# Mutations in an antibody Fv modelled against ferrous iron transport protein A

An arginine on a β-strand marked the site addressed on bacterial ferrous iron transport protein A. In the starting antibody Fv, heavy-chain aromatic rings and a glutamate gathered around it, while the light chain reached a nearby basic helix. All structures and binding effects described here came from computation, and none was measured.

Target sequence: MNFAEEKPLKSLIKIRPRKSAKIIRIAGGKNARLILGQLGIGVGSEVKVLRNAPFAGPILLENSGTSVAIGRGIAAKIIVEEI

Starting Fv: VH: EVQLVESGGGLVQPGGSLRLSCAASGFTLSYYFMHWVRQAPGKGLEWVASIFPDGDITYYADSVKGRFTISADTSKNTAYLQMNSLRAEDTAVYYCAREVYYSGGGYTLAYWGQGTLVTVSS VL: DIQMTQSPSSLSASVGDRVTITCRASQSIEDELAWYQQKPGKAPKLLIYSASSLASGVPSRFSGSRSGTDFTLTISSLQPEDFATYYCQQSFDDPATFGQGTKVEIK

Computed backbone of the complex, before any changes:
């Protein structure tokens, strides 16, 4: 198992609006995976953050041209690489 | 040349406290999930706690919730396990391990330290 | 929690034997299973990841496979240095859980 150059990773909840991110790891267990999978989102997905304001409810993402809403609790546990 | 070195183990009485350290080198600690895994004498491996230092994402085994606290100091590239209210059943070798990920989803613990022994005894 | 059940708990075999160790998950974990080798006094060493992928530096006599929720570690020709305890671990759900271990003894 040989890994290339080290990549800075962060929580999806820290990605600013109008930025894109690649999903690297989904923490939060099988429920998080199931919910995201039903929305077409998994490890390797590239999403664009459309809305991410505190107290504004779910994080709004664009995935493959489709808007999806993710609760902030689940989004906080999605580990991403900002593109 | 990823290396993990645990320290801080020792003999402690029930109800006592210890702080374990996991000094990391060869990688940036804040970019990875780090885990503590313990092994009681003659027993199997038991996951204890995990941290993703960016955003302070933490998880604990039910057996240690409320008693143990995992933390990280990114300026020292070191993870910690604060163990309070220790019990005899916490006696184990404590390993720290670094997560790696692979395509398709999932992770493995590819890098381990050599462990530090915690003995909880009267 | 996802429970990982290993069998057998121990076995004895001769150098050159084909050895098979099984790990069963209590629910689907897809391919998110790893195998570790642990020798006395040492930290676990990763052998197999993603159910069947061989970790770097691991001899080709080790292999892993999956059938549904049943996972198998195979050592095609047991060597003296393979005396160890073997653990499976699922990484599908948190908390990650380990099997109980299988101790392999050389006759």
């Amino acid at each position: 198992m040989n890994f290339a150059e080290e990549k800075p990773l962060k929580s999806l909840i820290k990605i600013r609006p109008r930025k894109s991110a690649k999903i690297i790891r989904i923490a939060g267990g099988k429920n998080a995976r199931l919910i995201l999978g039903q929305l077409g989102i998994g490890v390797g997905s590239e999403v664009k953050v459309l809305r991410n304001a505190p107290f504004a409810g779910p994080i709004l993402l664009e995935n493959s041209g489709t808007s999806v809403a993710i609760g902030r609790g689940i989004a906080a546990k999605i580990i991403v690489e900002e593109i | 040349e990823v290396q993990l070195v645990e320290s801080g183990g020792g003999l402690v009485q029930p109800g006592g406290s210890l702080r374990l350290s996991c000094a990391a080198s060869g990688f940036t600690l804040s970019y990875y999930f780090m885990h503590w895994v313990r092994q009681a004498p003659g027993k199997g491996l038991e996951w204890v706690a995990s941290i993703f230092p960016d955003g302070d994402i933490t998880y604990y085994a039910d057996s240690v919730k409320g008693r143990f606290t995992i933390s990280a100091d990114t300026s020292k590239n070191t993870a910690y396990l604060q163990m309070n209210s220790l019990r005899a059943e916490d006696t184990a070798v404590y390993y720290c391990a670094r997560e790696v990920y692979y395509s398709g989803g999932g992770y493995t613990l590819a890098y381990w330290g050599q462990g530090t022994l915690v003995t909880v005894s009267s | 929690d996802i429970q990982m059940t290993q069998s057998p708990s121990s076995l004895s075999a001769s150098v050159g034997d084909r050895v098979t160790i099984t790990c069963r998950a209590s629910q689907s974990i897809e391919d998110e299973l790893a195998w570790y080798q642990q020798k006395p006094g040492k930290a676990p060493k990763l052998l197999i990841y993603s159910a069947s992928s061989l970790a770097s530096g691991v001899p080709s006599r080790f292999s892993g496979s999956r059938s549904g929720t049943d996972f198998t570690l195979t050592i095609s020709s047991l060597q003296p240095e393979d005396f160890a305890t073997y653990y499976c671990q699922q990484s599908f759900d948190d908390p990650a859980t380990f099997g109980q271990g299988t101790k392999v003894e050389i006759k």

Residues were numbered sequentially along each chain. Each design was compared with the best one preceding it, called the parent.

## 1. Light-chain F92W

Against the parent, light-chain F92W likely tied on binding. In CDR-L3, phenylalanine had packed against target K30 and R33 and hydrogen-bonded to R33 through its own backbone. Tryptophan kept only the packing on R33, so the larger ring found no new partner.

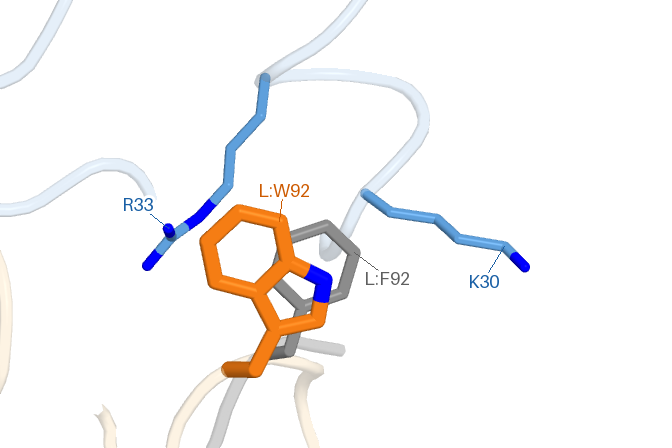
Light-chain F92W with target K30 and R33; in close-ups the old side chain is gray, the new one orange and target residues blue. The close-ups each come from a single predicted structure, whose polar contacts are dashed; the text goes by what most predictions agree on, which may be fewer bonds.

## 2. Light-chain A55I

Light-chain A55I was predicted to be binding-neutral. The CDR-L2 alanine had only grazed target M1, whereas isoleucine packed against target F3. Light-chain F92 meanwhile lost its packing on target K30, which may have offset the new hydrophobic contact.

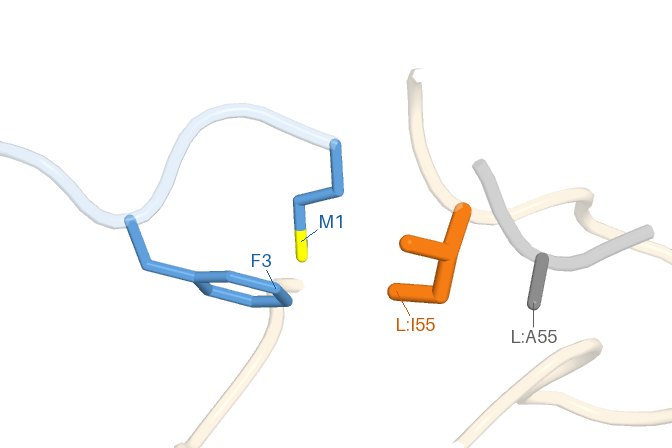
Light-chain A55I with target M1 and F3.

## 3. Heavy-chain F52N

With heavy-chain F52N, the Fv was expected to bind the target about as before. The CDR-H2 phenylalanine had lain against target L9, K10 and I79, a largely nonpolar surface, while asparagine made no persistent contact. The contacts did not explain why this loss was tolerated.

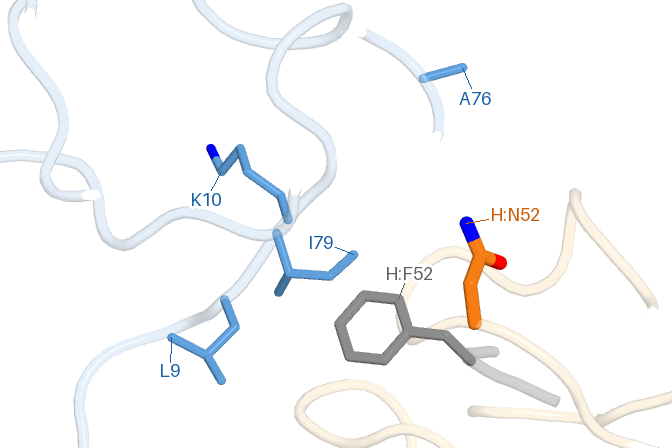
Heavy-chain F52N with target L9, K10, A76 and I79.

## 4. Heavy-chain F52L

Relative to the parent, heavy-chain F52L lost on predicted binding. Leucine still packed on target L9 and I79 but not K10, and the pose shifted. Heavy-chain F33 left target A27, and heavy-chain D54 lost its packing on target K10 and its hydrogen bond to the S11 backbone. New polar contacts formed with target E6, L9 and K14. Since asparagine had been tolerated, the rearrangement seemed a likelier cause than removal of the ring itself.

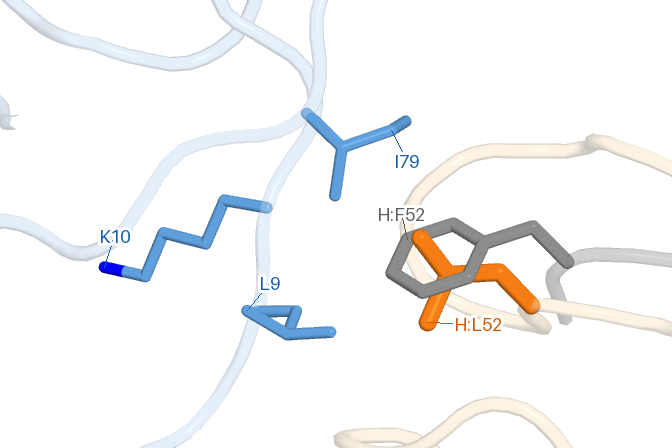
Heavy-chain F52L with target L9, K10 and I79.

## 5. Heavy-chain Y107W

Heavy-chain Y107W was a large gain for predicted binding. Both the old and new CDR-H3 side chains packed against target R25, the strand arginine. The broader indole ring may have covered it better and offered a stronger cation–π interaction. Elsewhere, heavy-chain D54 gained packing on target K14, and light-chain F92 lost packing on target K30. This design became the parent.

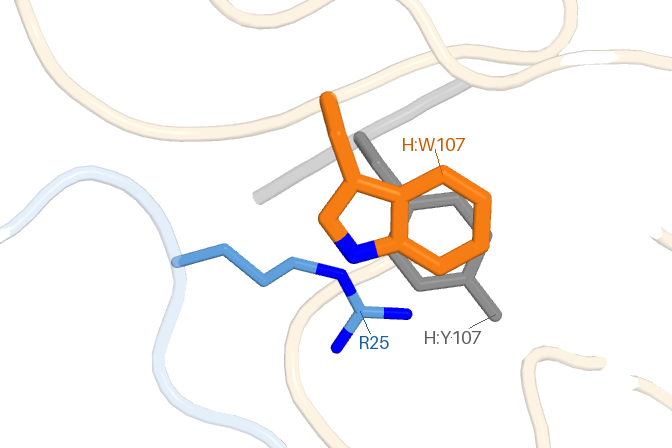
Heavy-chain Y107W with target R25.

## 6. Heavy-chain G55D

Carrying heavy-chain G55D, the Fv was predicted to bind the target less readily. The CDR-H2 glycine had scarcely reached target K14, while aspartate packed against and hydrogen-bonded to target S11. The backbone of heavy-chain D54 gained a hydrogen bond to target K14, but heavy-chain F52 lost target L9. The loop may have needed glycine's conformational freedom more than additional polar contacts.

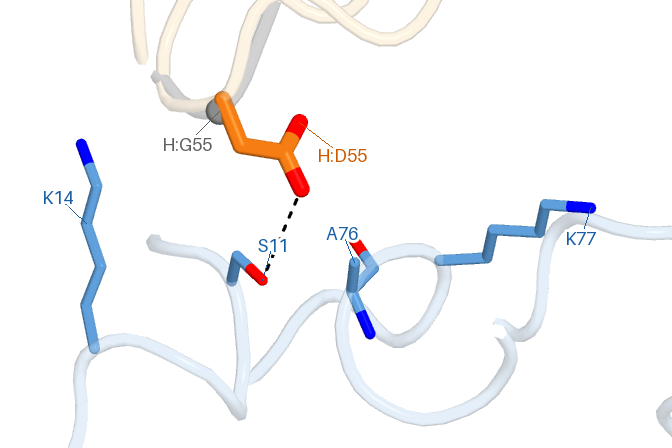
Heavy-chain G55D with target S11, K14, A76 and K77.

## 7. Heavy-chain Y31L

Against the parent, heavy-chain Y31L lost heavily on modelled binding. The CDR-H1 tyrosine had packed on E6 and P8 in the target's N-terminal loop, and with leucine the complex could not be placed reliably. Flat aromatic rings pair well with proline, and a branched aliphatic side chain was apparently no substitute.

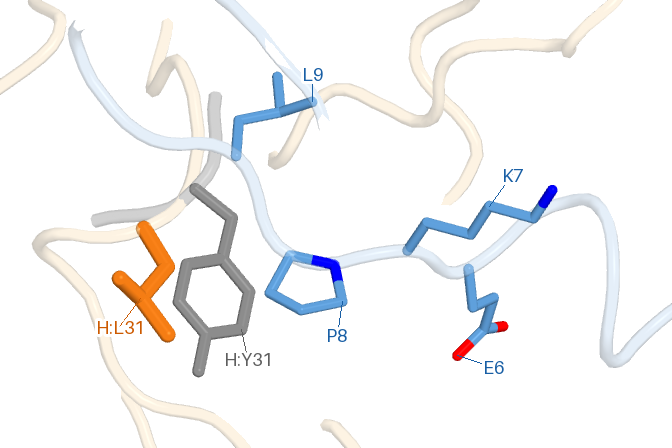
Heavy-chain Y31L with target E6, K7, P8 and L9.

## 8. Heavy-chain G105F

Heavy-chain G105F was a large loss for computed binding. This CDR-H3 glycine had only brushed target V43, and phenylalanine established no lasting contact there or elsewhere on the target. The ring may have lacked room, or the loop may have required a backbone geometry that suits glycine.

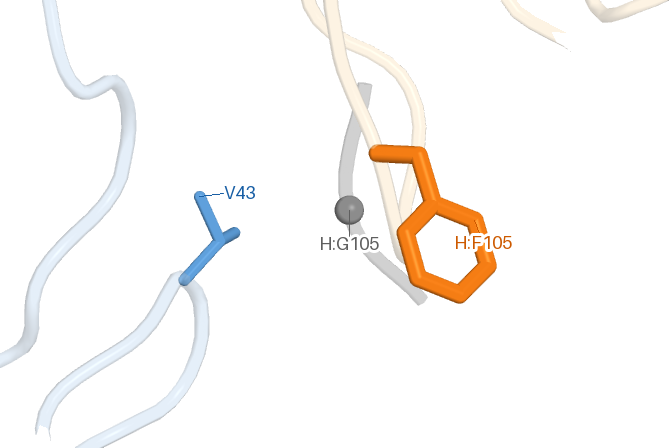
Heavy-chain G105F with target V43.

## 9. Heavy-chain G105N

With heavy-chain G105N, the Fv was expected to bind less readily. Asparagine turned glycine's marginal contact with target V43 into packing, although a valine side chain offers an amide no hydrogen-bonding partner. The penalty was milder than with phenylalanine, consistent with a smaller side chain disturbing the loop less.

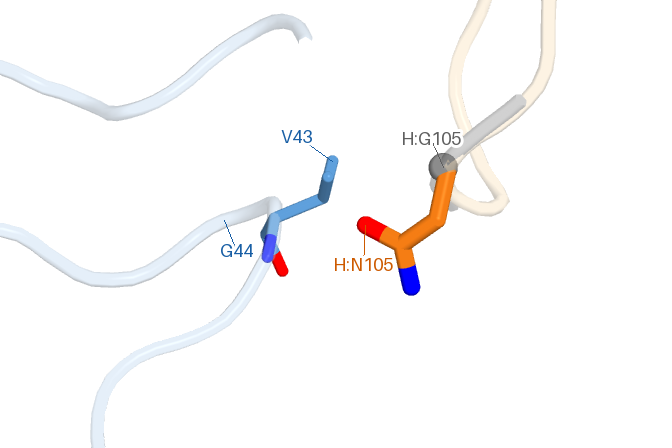
Heavy-chain G105N with target V43 and G44.

## 10. Heavy-chain F52R

Compared with the parent, heavy-chain F52R likely lost on binding. Arginine retained the packing on target I79, hydrogen-bonded to the L9 backbone instead of packing on that residue, and lost K10. The CDR-H3 backbone gained hydrogen bonds to target K22 and I24, but heavy-chain T28 and Y31 both lost target E6. As with leucine, disturbance of other contacts may have been responsible, here perhaps compounded by a positive charge near target lysines.

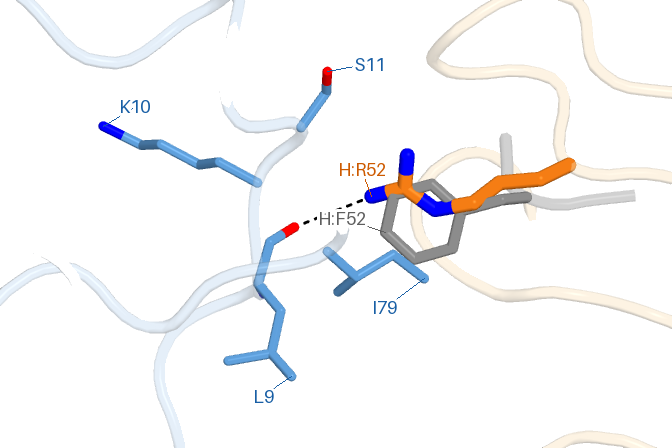
Heavy-chain F52R with target L9, K10, S11 and I79.

## 11. Heavy-chain F33D

Heavy-chain F33D was predicted to be a severe loss for binding. The CDR-H1 phenylalanine had packed across target R25, A27 and I79, and the aspartate variant yielded no dependable model of the complex. Although a carboxylate can pair with arginine, this position probably needed nonpolar surface to cover the target's strands.

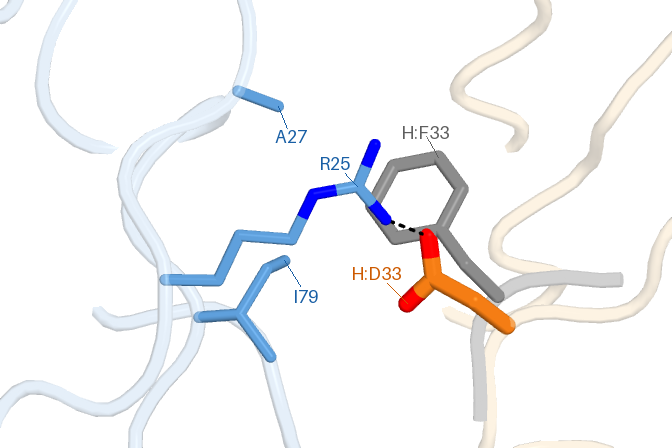
Heavy-chain F33D with target R25, A27 and I79.

## 12. Heavy-chain G105W

Bearing heavy-chain G105W, the Fv was predicted to bind far less readily. Where glycine had sat at the fringe of target V43, tryptophan left the binding arrangement uncertain altogether. Both aromatic replacements thus fared worse than asparagine, suggesting little tolerance for bulk at this point in CDR-H3.

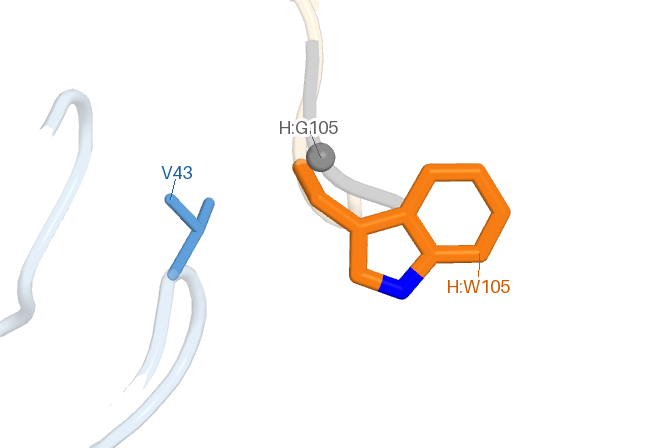
Heavy-chain G105W with target V43.

## 13. Heavy-chain Y31P

Against the parent, heavy-chain Y31P lost by a wide margin on predicted binding. No trustworthy pose remained once the tyrosine packing on target E6 and P8 was removed. Proline, like leucine, lacked an aromatic face, and it may also have constrained the CDR-H1 backbone.

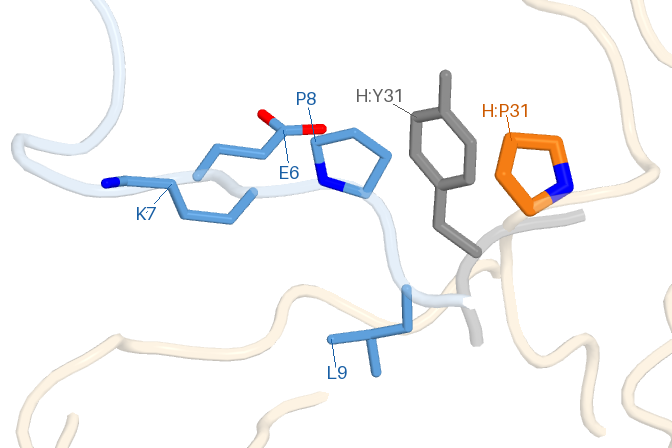
Heavy-chain Y31P with target E6, K7, P8 and L9.

## 14. Light-chain Y49D

Light-chain Y49D was computed to be binding-neutral. This framework tyrosine had packed on target M1 in the starting design but had no stable target contact in the current parent. Aspartate had none either, which probably explained why so marked a change in chemistry mattered little.

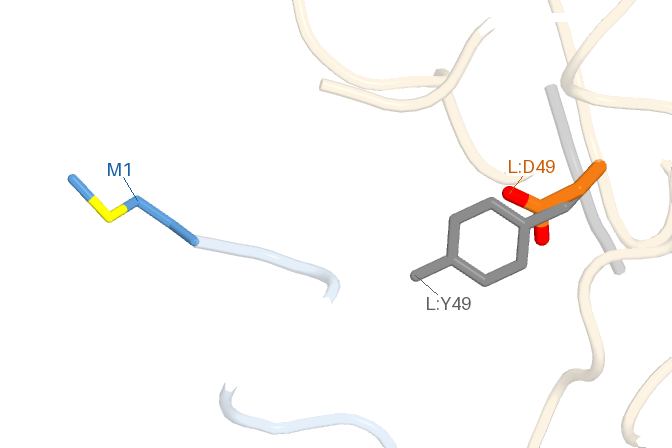
Light-chain Y49D with target M1.

## 15. Heavy-chain Y31D

With heavy-chain Y31D, the Fv was expected to bind much less readily. Aspartate still packed on target P8 but lost E6, and heavy-chain T28 lost its hydrogen bonds to that same glutamate. Repulsion between the carboxylates may have added to the cost of removing the ring.

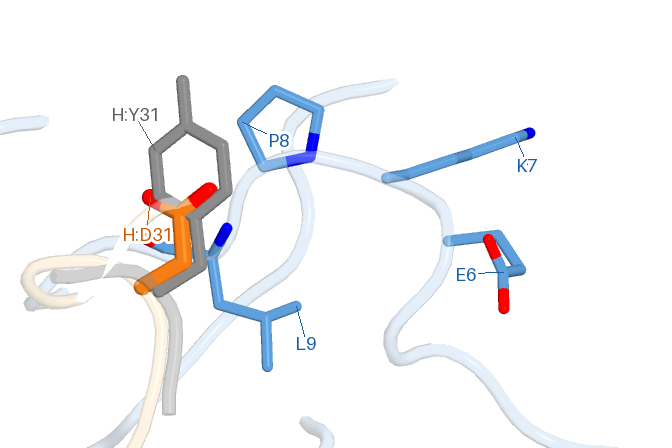
Heavy-chain Y31D with target E6, K7, P8 and L9.

## 16. Light-chain Q27W

Relative to the parent, light-chain Q27W won on predicted binding. The CDR-L1 glutamine had hydrogen-bonded to target K30, whereas tryptophan packed against it, a pairing suited to lysine's long aliphatic stem and terminal charge. Light-chain F92 regained packing on K30, and light-chain D93 formed a salt bridge with it while losing target G29. Light-chain D94 also gained packing on target A27. Fuller enclosure of the lysine plausibly accounted for the improvement. This design, which retained heavy-chain Y107W, became the parent.

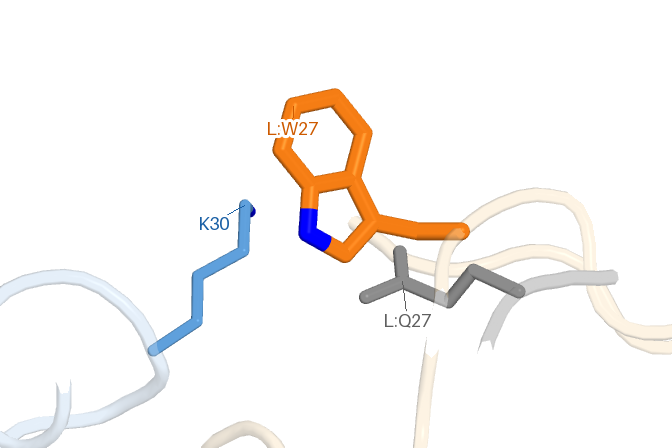
Light-chain Q27W with target K30.

## 17. Light-chain D94E

Light-chain D94E was predicted to be neutral for binding. In this parent, the CDR-L3 aspartate formed a salt bridge with target R25 and packed on A27. Glutamate preserved both and added packing on target G29, suggesting that either acid could reach the arginine adequately.

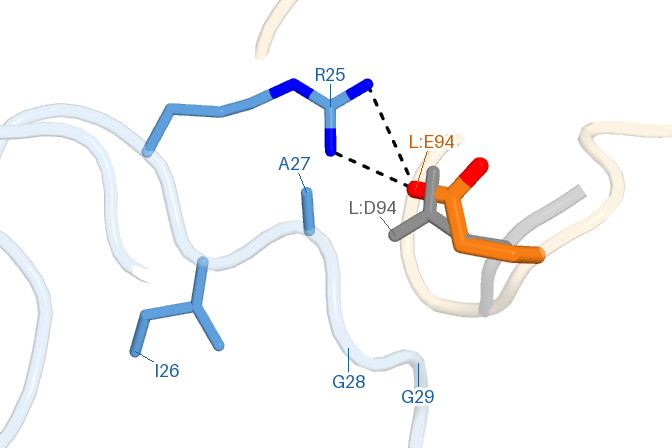
Light-chain D94E with target R25, I26, A27, G28 and G29.

## 18. Heavy-chain Y31N

Carrying heavy-chain Y31N, the Fv was modelled as binding less readily. Tyrosine had packed along target E6, K7 and P8 in this parent, and asparagine retained only P8. The loss was milder than with aspartate, perhaps because the amide was uncharged, although the parents also differed. No replacement tested at this position matched the aromatic ring.

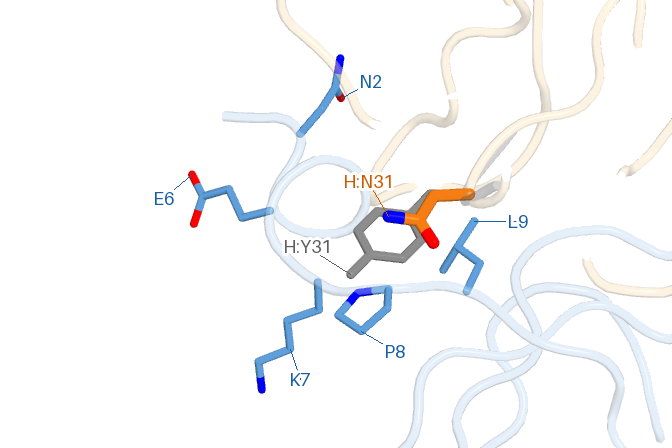
Heavy-chain Y31N with target N2, E6, K7, P8 and L9.

## Final design and preferences of the target

The best design was design 16, combining heavy-chain Y107W with light-chain Q27W. Its predicted binding was far better than that of the starting Fv, and its interface was modelled with confidence.

Final Fv: VH: EVQLVESGGGLVQPGGSLRLSCAASGFTLSYYFMHWVRQAPGKGLEWVASIFPDGDITYYADSVKGRFTISADTSKNTAYLQMNSLRAEDTAVYYCAREVYYSGGGWTLAYWGQGTLVTVSS VL: DIQMTQSPSSLSASVGDRVTITCRASWSIEDELAWYQQKPGKAPKLLIYSASSLASGVPSRFSGSRSGTDFTLTISSLQPEDFATYYCQQSFDDPATFGQGTKVEIK

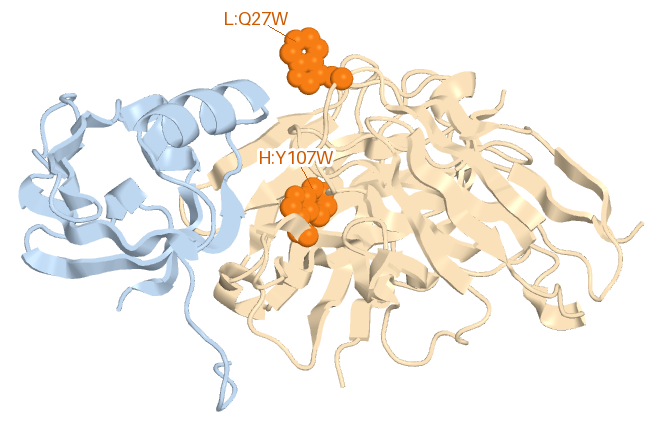
The final complex, with the target in pale blue, the Fv in pale orange and side chains that differ from the start as orange spheres.

The predictions favored surrounding the target's basic side chains with aromatic rings and acids together. Target R25 was covered by heavy-chain W107, F33 and Y101 and salt-bridged by heavy-chain E99 and light-chain D94, where glutamate served about as well. Target K30 was met by light-chain W27, F92 and D93. Light-chain E32 paired with target R33 and heavy-chain D54 with target K14, although neither acid was varied.

The predictions also favored keeping tyrosine at heavy-chain 31 against target E6–P8, phenylalanine at heavy-chain 33, and glycine at heavy-chain 55 and 105. Heavy-chain 52 accepted phenylalanine or asparagine, while the changes tried at light-chain 49, 55 and 92 made little difference. The changes to avoid were non-aromatic replacements at heavy-chain 31, an acid in place of the ring at 33, leucine or arginine at 52, aspartate at 55, and side chains at 105, especially bulky ones.